# Fitting a minibinder to a bacterial DUF126 domain

How do you cover a surface that is part grease and part charge? The site on this bacterial DUF126 domain-containing protein offered nonpolar helical side chains interspersed with acids, amides and exposed backbone. Covering the nonpolar parts displaces water favorably, but any polar group buried along the way needs a new partner.

The target: MLMKASVLNPGSVSGQLLVLDEPLSFWGGYDPLTGTIIDQQHPQVGLKVTGKVLVMPGTRGSSGTPGVLGESLRLGTGPIGLILGKPDVNVMAAALVVSELYDLPVPVLVLDKAGYAHLHNGQMVRLESNGEVLIQR

The starting binder, with four helices and 78 residues: DEEKELKKEALKAFIEYLESMDEESKKKLAKNFKDFGLKDRLNFKAKESGQPLKVKDKYDKEFIDNFIKYLKFELEEL

Computed backbone of the complex, before any changes:
Amino acid sequence: MLMKASVLNPGSVSGQLLVLDEPLSFWGGYDPLTGTIIDQQHPQVGLKVTGKVLVMPGTRGSSGTPGVLGESLRLGTGPIGLILGKPDVNVMAAALVVSELYDLPVPVLVLDKAGYAHLHNGQMVRLESNGEVLIQR
Amino acid sequence: DEEKELKKEALKAFIEYLESMDEESKKKLAKNFKDFGLKDRLNFKAKESGQPLKVKDKYDKEFIDNFIKYLKFELEEL
Repeated sequence: MLMKASVLNPGSVSGQLLVLDEPLSFWGGYDPLTGTIIDQQHPQVGLKVTGKVLVMPGTRGSSGTPGVLGESLRLGTGPIGLILGKPDVNVMAAALVVSELYDLPVPVLVLDKAGYAHLHNGQMVRLESNGEVLIQR
Repeated sequence: DEEKELKKEALKAFIEYLESMDEESKKKLAKNFKDFGLKDRLNFKAKESGQPLKVKDKYDKEFIDNFIKYLKFELEEL
């Protein structure tokens, strides 16, 4: 299945989807050293996002998100790409910092409600810099 | 090429975002970058690209303003 997303940061990756049931607060709810969801109120606490294409509606983040997510992306403990249900400037900031300053491109894409609804945990996907999202079975 | 144009759009959007921030918001953002030594990395990248940019040892509004300056230089090189 092929979809087209809006592009907040270009990049190309293939990986397995990790679809979050709720937005994540990176500051306080996520450990950048381990890539682990640590928010005890989050339904997926304990899961690692490392090496996944992380799918979430957005963040519960603030100006603390770019630092925490950016550190995780730089360390290699974070996701290899992100798909959001709506634009999120804090996620964009983290990815752009890492892409521009550390030469580690991390695609950040935005899908509308219809496209987002096709994404399920465990699916293999390909993300392209032009915003194409290919769901592989 | 198409990837270059998409990168230009991302940089433009990010620069606009940073420029729209008030001083207190910029200070908060800069403080969050302290933990992974972004100041030293920014100085390294600026020197590598030949930009006349010296980022001081302070994570404040000026750090973000210098980051914007770096991004604008990179945007012009694309």

Every structure and binding effect here was computed, and would need confirming by experiment. Each mutant was built on the best design so far, the incumbent, and compared with it. All replacements were in the binder.

## 1. L6->N + N32->Q + E74->R

Predicted binding moved upward after L6->N + N32->Q + E74->R, and this mutant became the incumbent. On helix 4, E74 had sat near a like charge, target E100, whereas arginine formed a salt bridge with it. The longer Q32, on helix 2, kept a hydrogen bond to the backbone of target S63 and added one to that of G67. On helix 1, N6 traded packing against target N130 for a hydrogen bond to the S129 backbone. Each looked useful, but their contributions could not be separated.

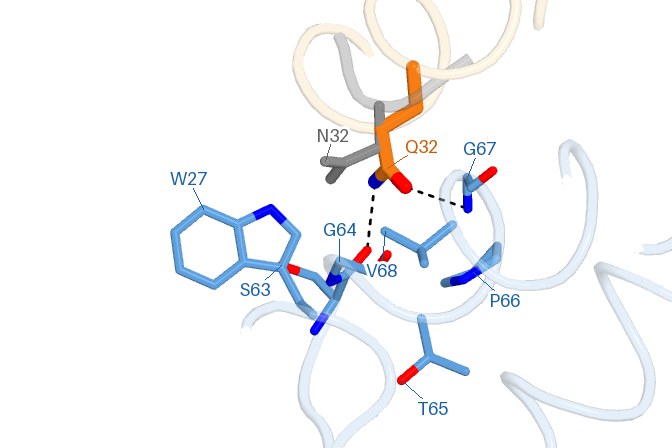
N32->Q beside target S63, G64, P66 and G67, with the old side chain gray, the new one orange and the target's residues blue. Each close-up shows one of several predicted models, with close polar atoms joined by dashes; the discussion ignores those that don't recur across predictions.

## 2. N6->D + F14->R + F36->R

Modelled engagement of the target waned sharply with N6->D + F14->R + F36->R. On helix 1, F14 had covered target M92, A93, L96 and V97. Arginine left that patch for target N9, P10 and a salt bridge with E100. D6 had no steady contact, loop residue R36 only grazed target G67, and the binder shifted. The new salt bridge was probably poor compensation for so much lost packing.

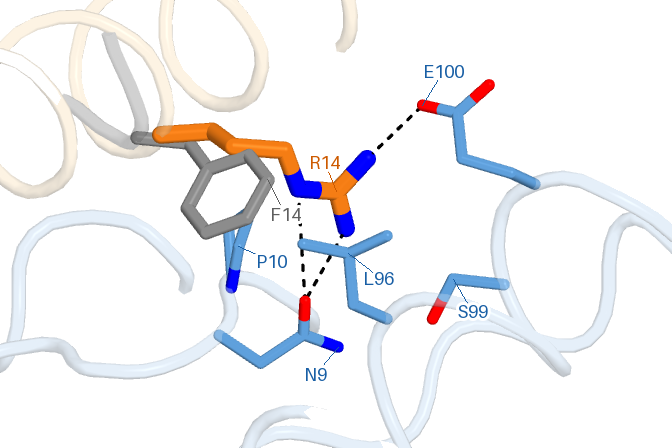
F14->R near target N9, P10, L96 and E100, with the old binder laid onto the new pose.

## 3. F36->Y + K58->P

The effect of F36->Y + K58->P was favorable for predicted binding, and both were carried forward. Y36 lay against target G67 and E71, as phenylalanine had, although the backbone hydrogen bond to target Y102 disappeared. Position 58 made no steady contact before or after. Proline may have stiffened its loop, but the contacts did not explain the gain.

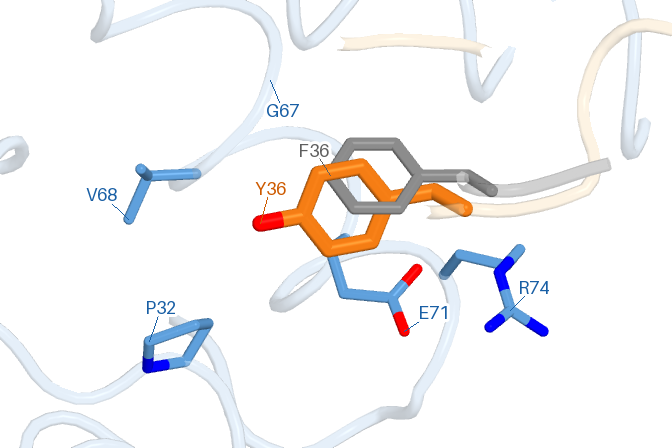
F36->Y beside target G67, E71 and R74.

## 4. F14->L

Set against the incumbent, F14->L was computed to bind worse. Leucine still touched target M92, A93 and L96 but no longer reached V97, and binder L71 lost contact with target E100. Being nonpolar was apparently not enough, and the broad aromatic ring seemed to cover this patch better.

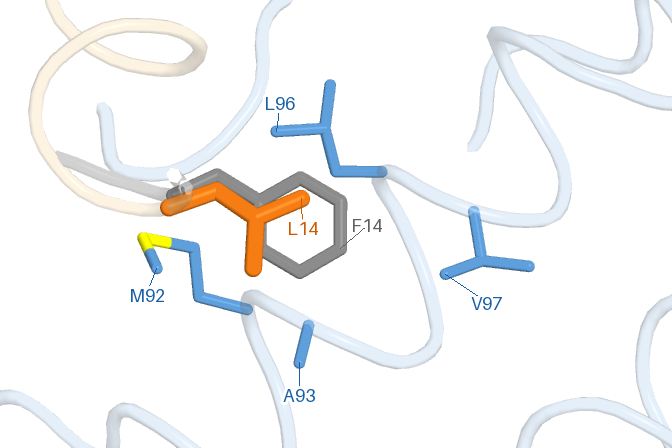
F14->L against target M92, A93, L96 and V97.

## 5. K45->S + L71->H

Predicted affinity decreased steeply for K45->S + L71->H. On helix 3, K45 had lain against target L101 and paired with D103, while the short serine did neither. H71 only brushed target L96 and E100, where leucine had packed against E100. Binder R41 also lost its hydrogen bond to the target L101 backbone and its salt bridge to D103, suggesting that this whole edge had loosened.

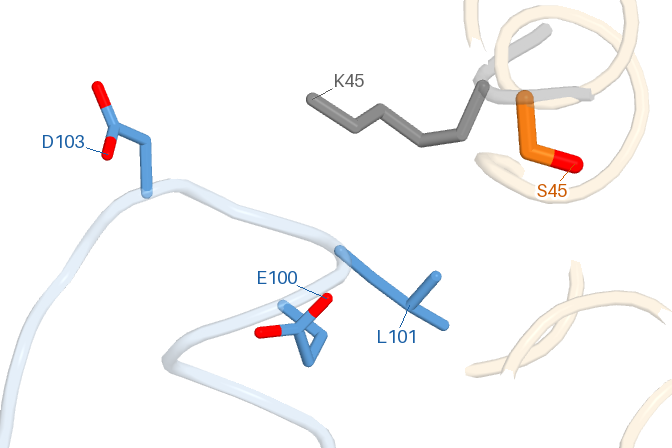
K45->S near target E100, L101 and D103.

## 6. S49->A

After S49->A, modelled binding rose, and the mutant took over as incumbent. Neither side chain made steady contact with the target, so the interface offered no explanation. Alanine favors helices more than serine does and may have steadied helix 3.

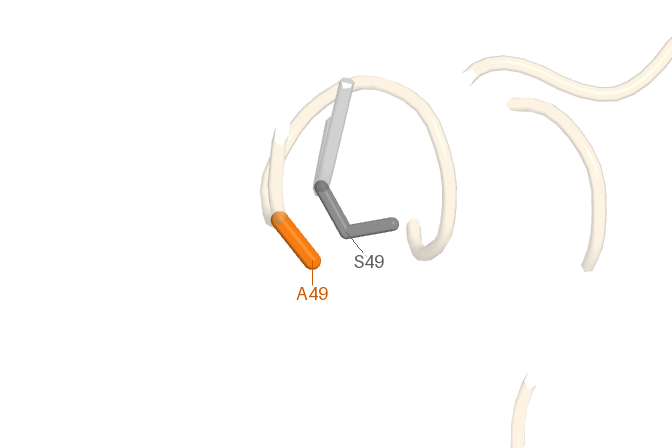
S49->A, with no target residue close enough to be drawn.

## 7. Y17->F + D35->K + R41->E

With Y17->F + D35->K + R41->E, predicted engagement fell away badly. No reliable placement of the binder emerged, so I can describe only the old contacts. Y17, on helix 1, had packed against target V89 and A93 and hydrogen-bonded to N90. R41, on helix 3, had engaged target L101, Y102 and D103. Loop residue D35 had no steady partner. This mutant alone could not apportion the blame.

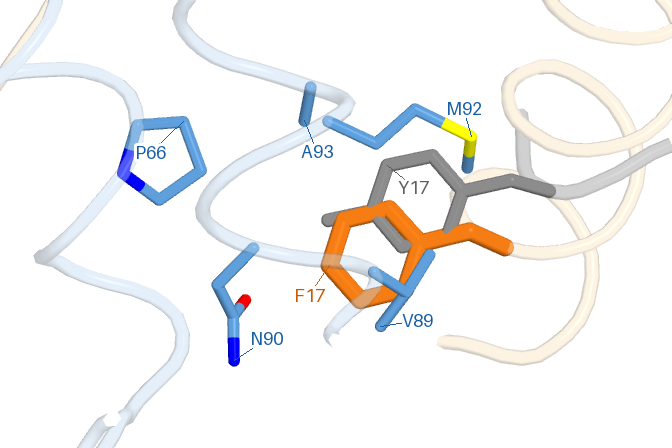
Y17->F, shown with target V89, N90 and A93.

## 8. E2->V + F14->L

The pair E2->V + F14->L was unfavorable for computed binding. Near the start of helix 1, valine kept the packing against target N130 but could not replace glutamate's salt bridge to K4. L14 touched only target A93 and L96. Since F14->L had already been a setback alone, the cost of V2 remained uncertain.

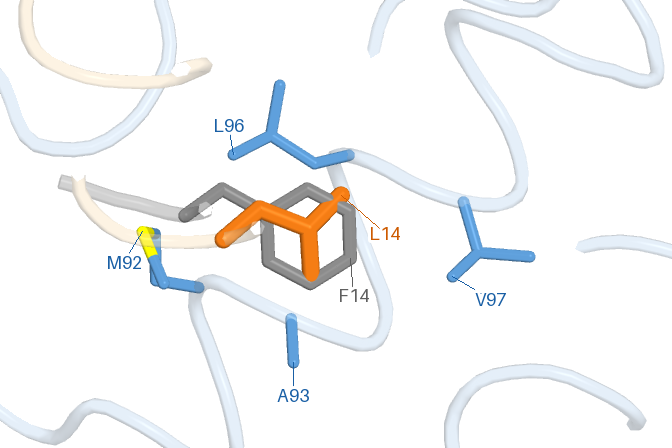
F14->L beside target M92, A93, L96 and V97.

## 9. Y17->F + R41->E

Compared with the incumbent, Y17->F + R41->E came out far worse in the prediction. F17 retained only target V89. E41 still lay against target L101 and Y102, but arginine's backbone hydrogen bond and salt bridge were gone. Both positions had lost their polar partners, and D35->K was evidently not needed for a large drop.

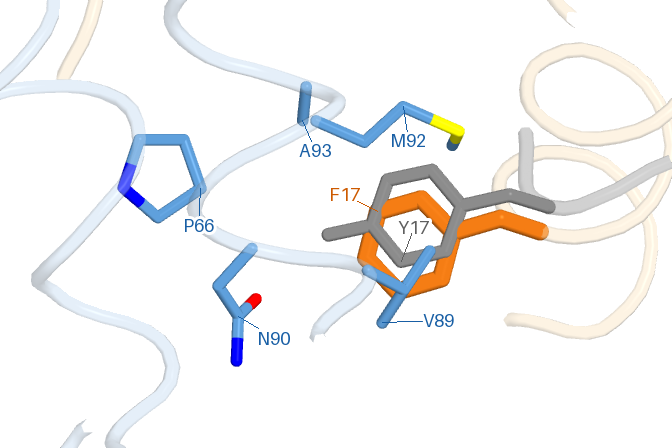
Y17->F near target V89, N90, M92 and A93.

## 10. Y17->F

Expected affinity decreased greatly with Y17->F alone. Removing the hydroxyl ended the hydrogen bond to target N90, and the ring also lost A93 while staying on V89. The hydroxyl therefore seemed to do double duty, satisfying the target's amide and holding the ring in position.

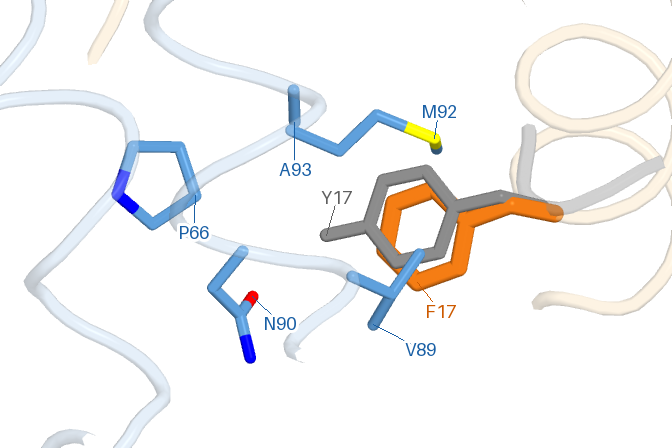
Y17->F with target P66, V89, N90 and A93.

## 11. E2->V + R41->E

Predicted binding moved far downward after E2->V + R41->E. These replacements removed the binder charges that had paired with target K4 and D103. The complex could not be modelled with confidence, so any new contacts were unknown.

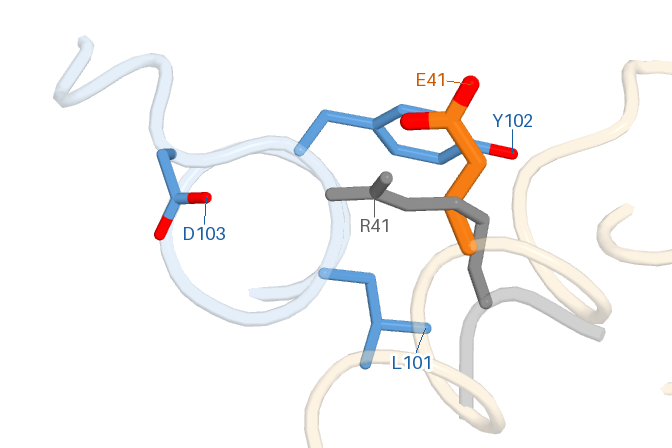
R41->E near target L101, Y102 and D103, with the mutant laid onto the earlier design's pose.

## 12. R41->E + Q51->V + F73->K

Computed engagement weakened markedly with R41->E + Q51->V + F73->K. Position 51, in a loop, and position 73, on helix 4, had no steady target contact in either form. E41 again kept its packing without arginine's polar bonds, and binder K45 lost its salt bridge to target D103. Position 41 was the likeliest cause, though effects on the binder's fold could not be excluded.

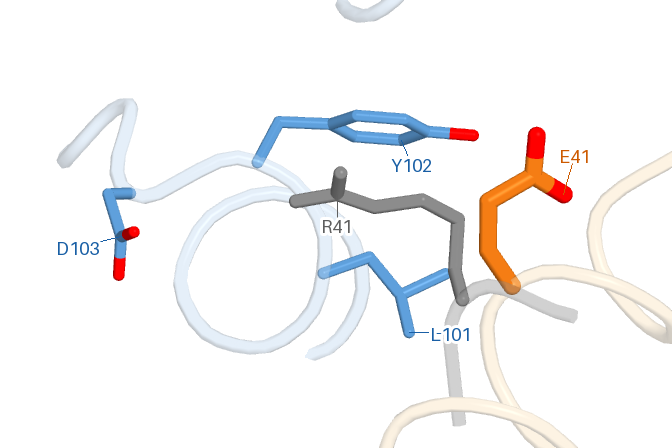
R41->E beside target L101, Y102 and D103.

## 13. R41->E

By itself, R41->E was strongly unfavorable for predicted binding. Glutamate still touched target L101 and Y102, but it could neither donate a hydrogen bond to the L101 backbone nor pair with the acidic D103. Elsewhere, binder F33, F67 and L71 lost contact with target P66, L101 and E100, respectively. The reversal was sufficient for a large loss, and it plausibly contributed to every earlier mutant that carried it.

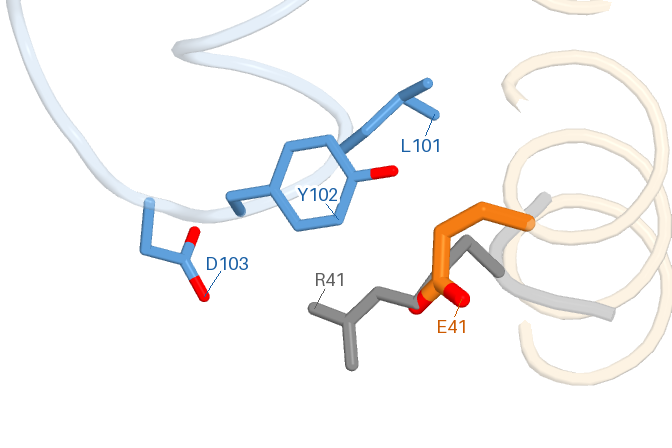
R41->E against target L101, Y102 and D103.

## 14. N6->V + F33->M

Next to the incumbent, N6->V + F33->M was predicted to bind much worse. Valine stayed on target V7 but gave up the hydrogen bond to the S129 backbone. In the loop after helix 2, methionine kept target P66 but lost V97, which the phenylalanine ring had also reached. The binder shifted, and its E2 and E3 lost contacts with target K4, N130 and S129. Either replacement could have caused the slip.

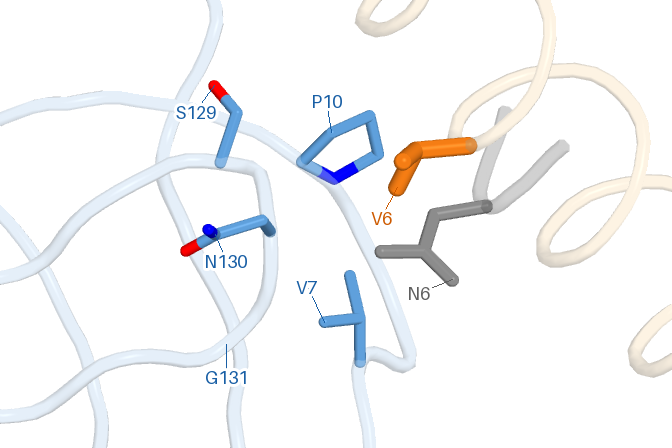
N6->V near target V7, S129 and N130.

## 15. F14->L

Modelled affinity decreased when F14->L was tried alone again, now with A49 in place. As before, leucine kept target M92, A93 and L96 but missed V97, and binder L71 came away from target E100. That agreement supported the idea that this patch needed the ring's reach.

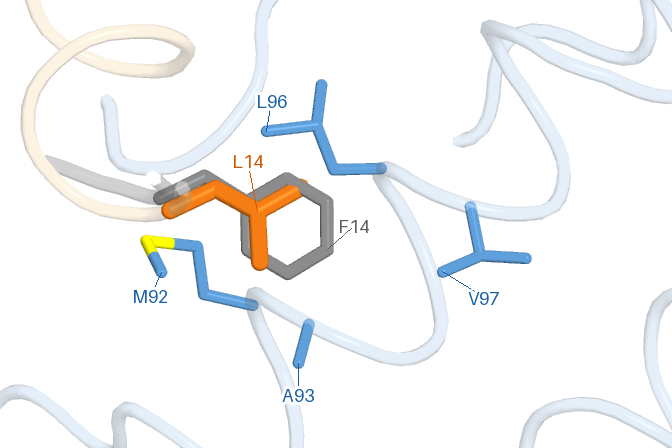
F14->L facing target M92, A93, L96 and V97.

## 16. A13->R + R74->F

Following A13->R + R74->F, predicted binding dropped a long way, and no dependable arrangement of the complex was found. A13, on helix 1, had only grazed target M92, so a long, charged arginine might have fitted poorly there. Phenylalanine at binder position 74 could not preserve the salt bridge to target E100. Neither explanation was tested separately.

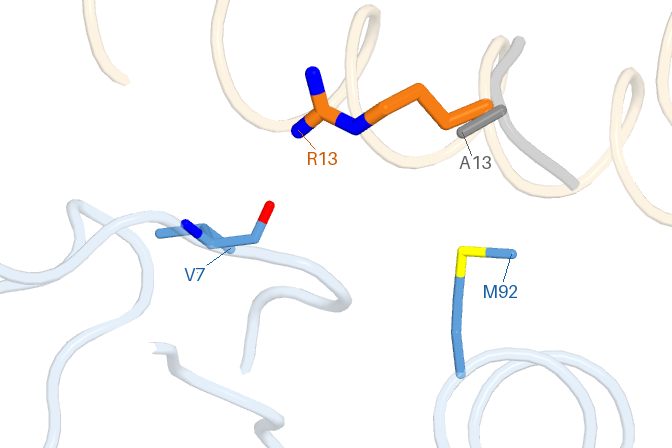
A13->R near target V7 and M92, with the mutant laid onto the earlier design's pose.

## 17. K7->E + L11->V

Engagement of the target was computed to wane severely with K7->E + L11->V, both on helix 1. E7 still packed against target P10, but the salt bridge with E100 had become an encounter between like charges. The shorter V11 merely skimmed target L96 and E100, where leucine had rested on E100. Repulsion and thinner packing probably both mattered.

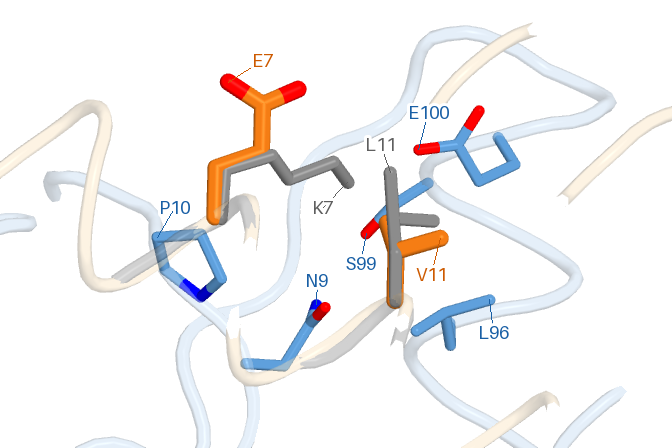
K7->E + L11->V near target P10, L96 and E100.

## 18. E9->K

The replacement E9->K was unfavorable for modelled binding. Neither side chain at this helix 1 position touched the target steadily, so the contacts left the loss unexplained. A change in the helix's own charge balance was one possibility.

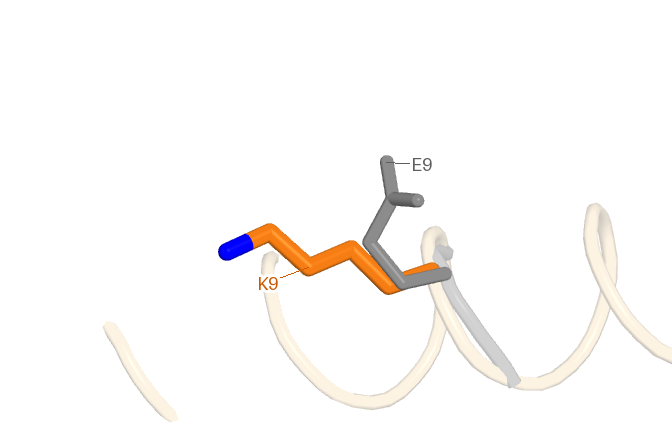
E9->K, with no target residue near enough to be drawn.

## What this target wants

The best design was mutant 6, predicted to bind far better than the start and with a confidently modelled interface. It carried L6->N + N32->Q + F36->Y + S49->A + K58->P + E74->R.

Its sequence: DEEKENKKEALKAFIEYLESMDEESKKKLAKQFKDYGLKDRLNFKAKEAGQPLKVKDPYDKEFIDNFIKYLKFRLEEL

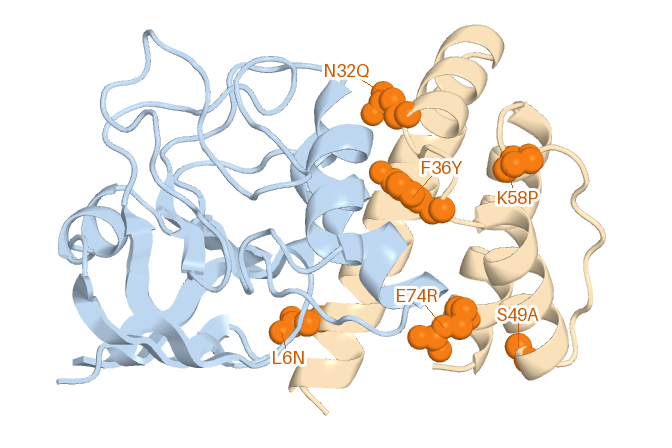
The whole final complex, with the target pale blue, the binder pale orange and the side chains that differ from the start as orange spheres.

The predictions favored aromatic cover for the nonpolar surface. Binder F14 spanned target M92, A93, L96 and V97, and Y17 combined a ring on V89 and A93 with a hydroxyl for N90. Binder F33 and F67 added packing around target V97.

At the acidic edge, they favored long, positive side chains: binder K7 and R74 for target E100, and R41 and K45 for target D103, with L11 and L71 packing against E100. Binder N6 and Q32 supplied amides for exposed target backbone. Among these positions, only 14, 17 and 41 were tested singly, so the case for the others was less direct.

The predictions argued against placing acids opposite target E100 or D103, shrinking the ring at binder position 14, or removing the hydroxyl at 17. Even positions without steady target contact deserved care, since they moved predicted binding in both directions.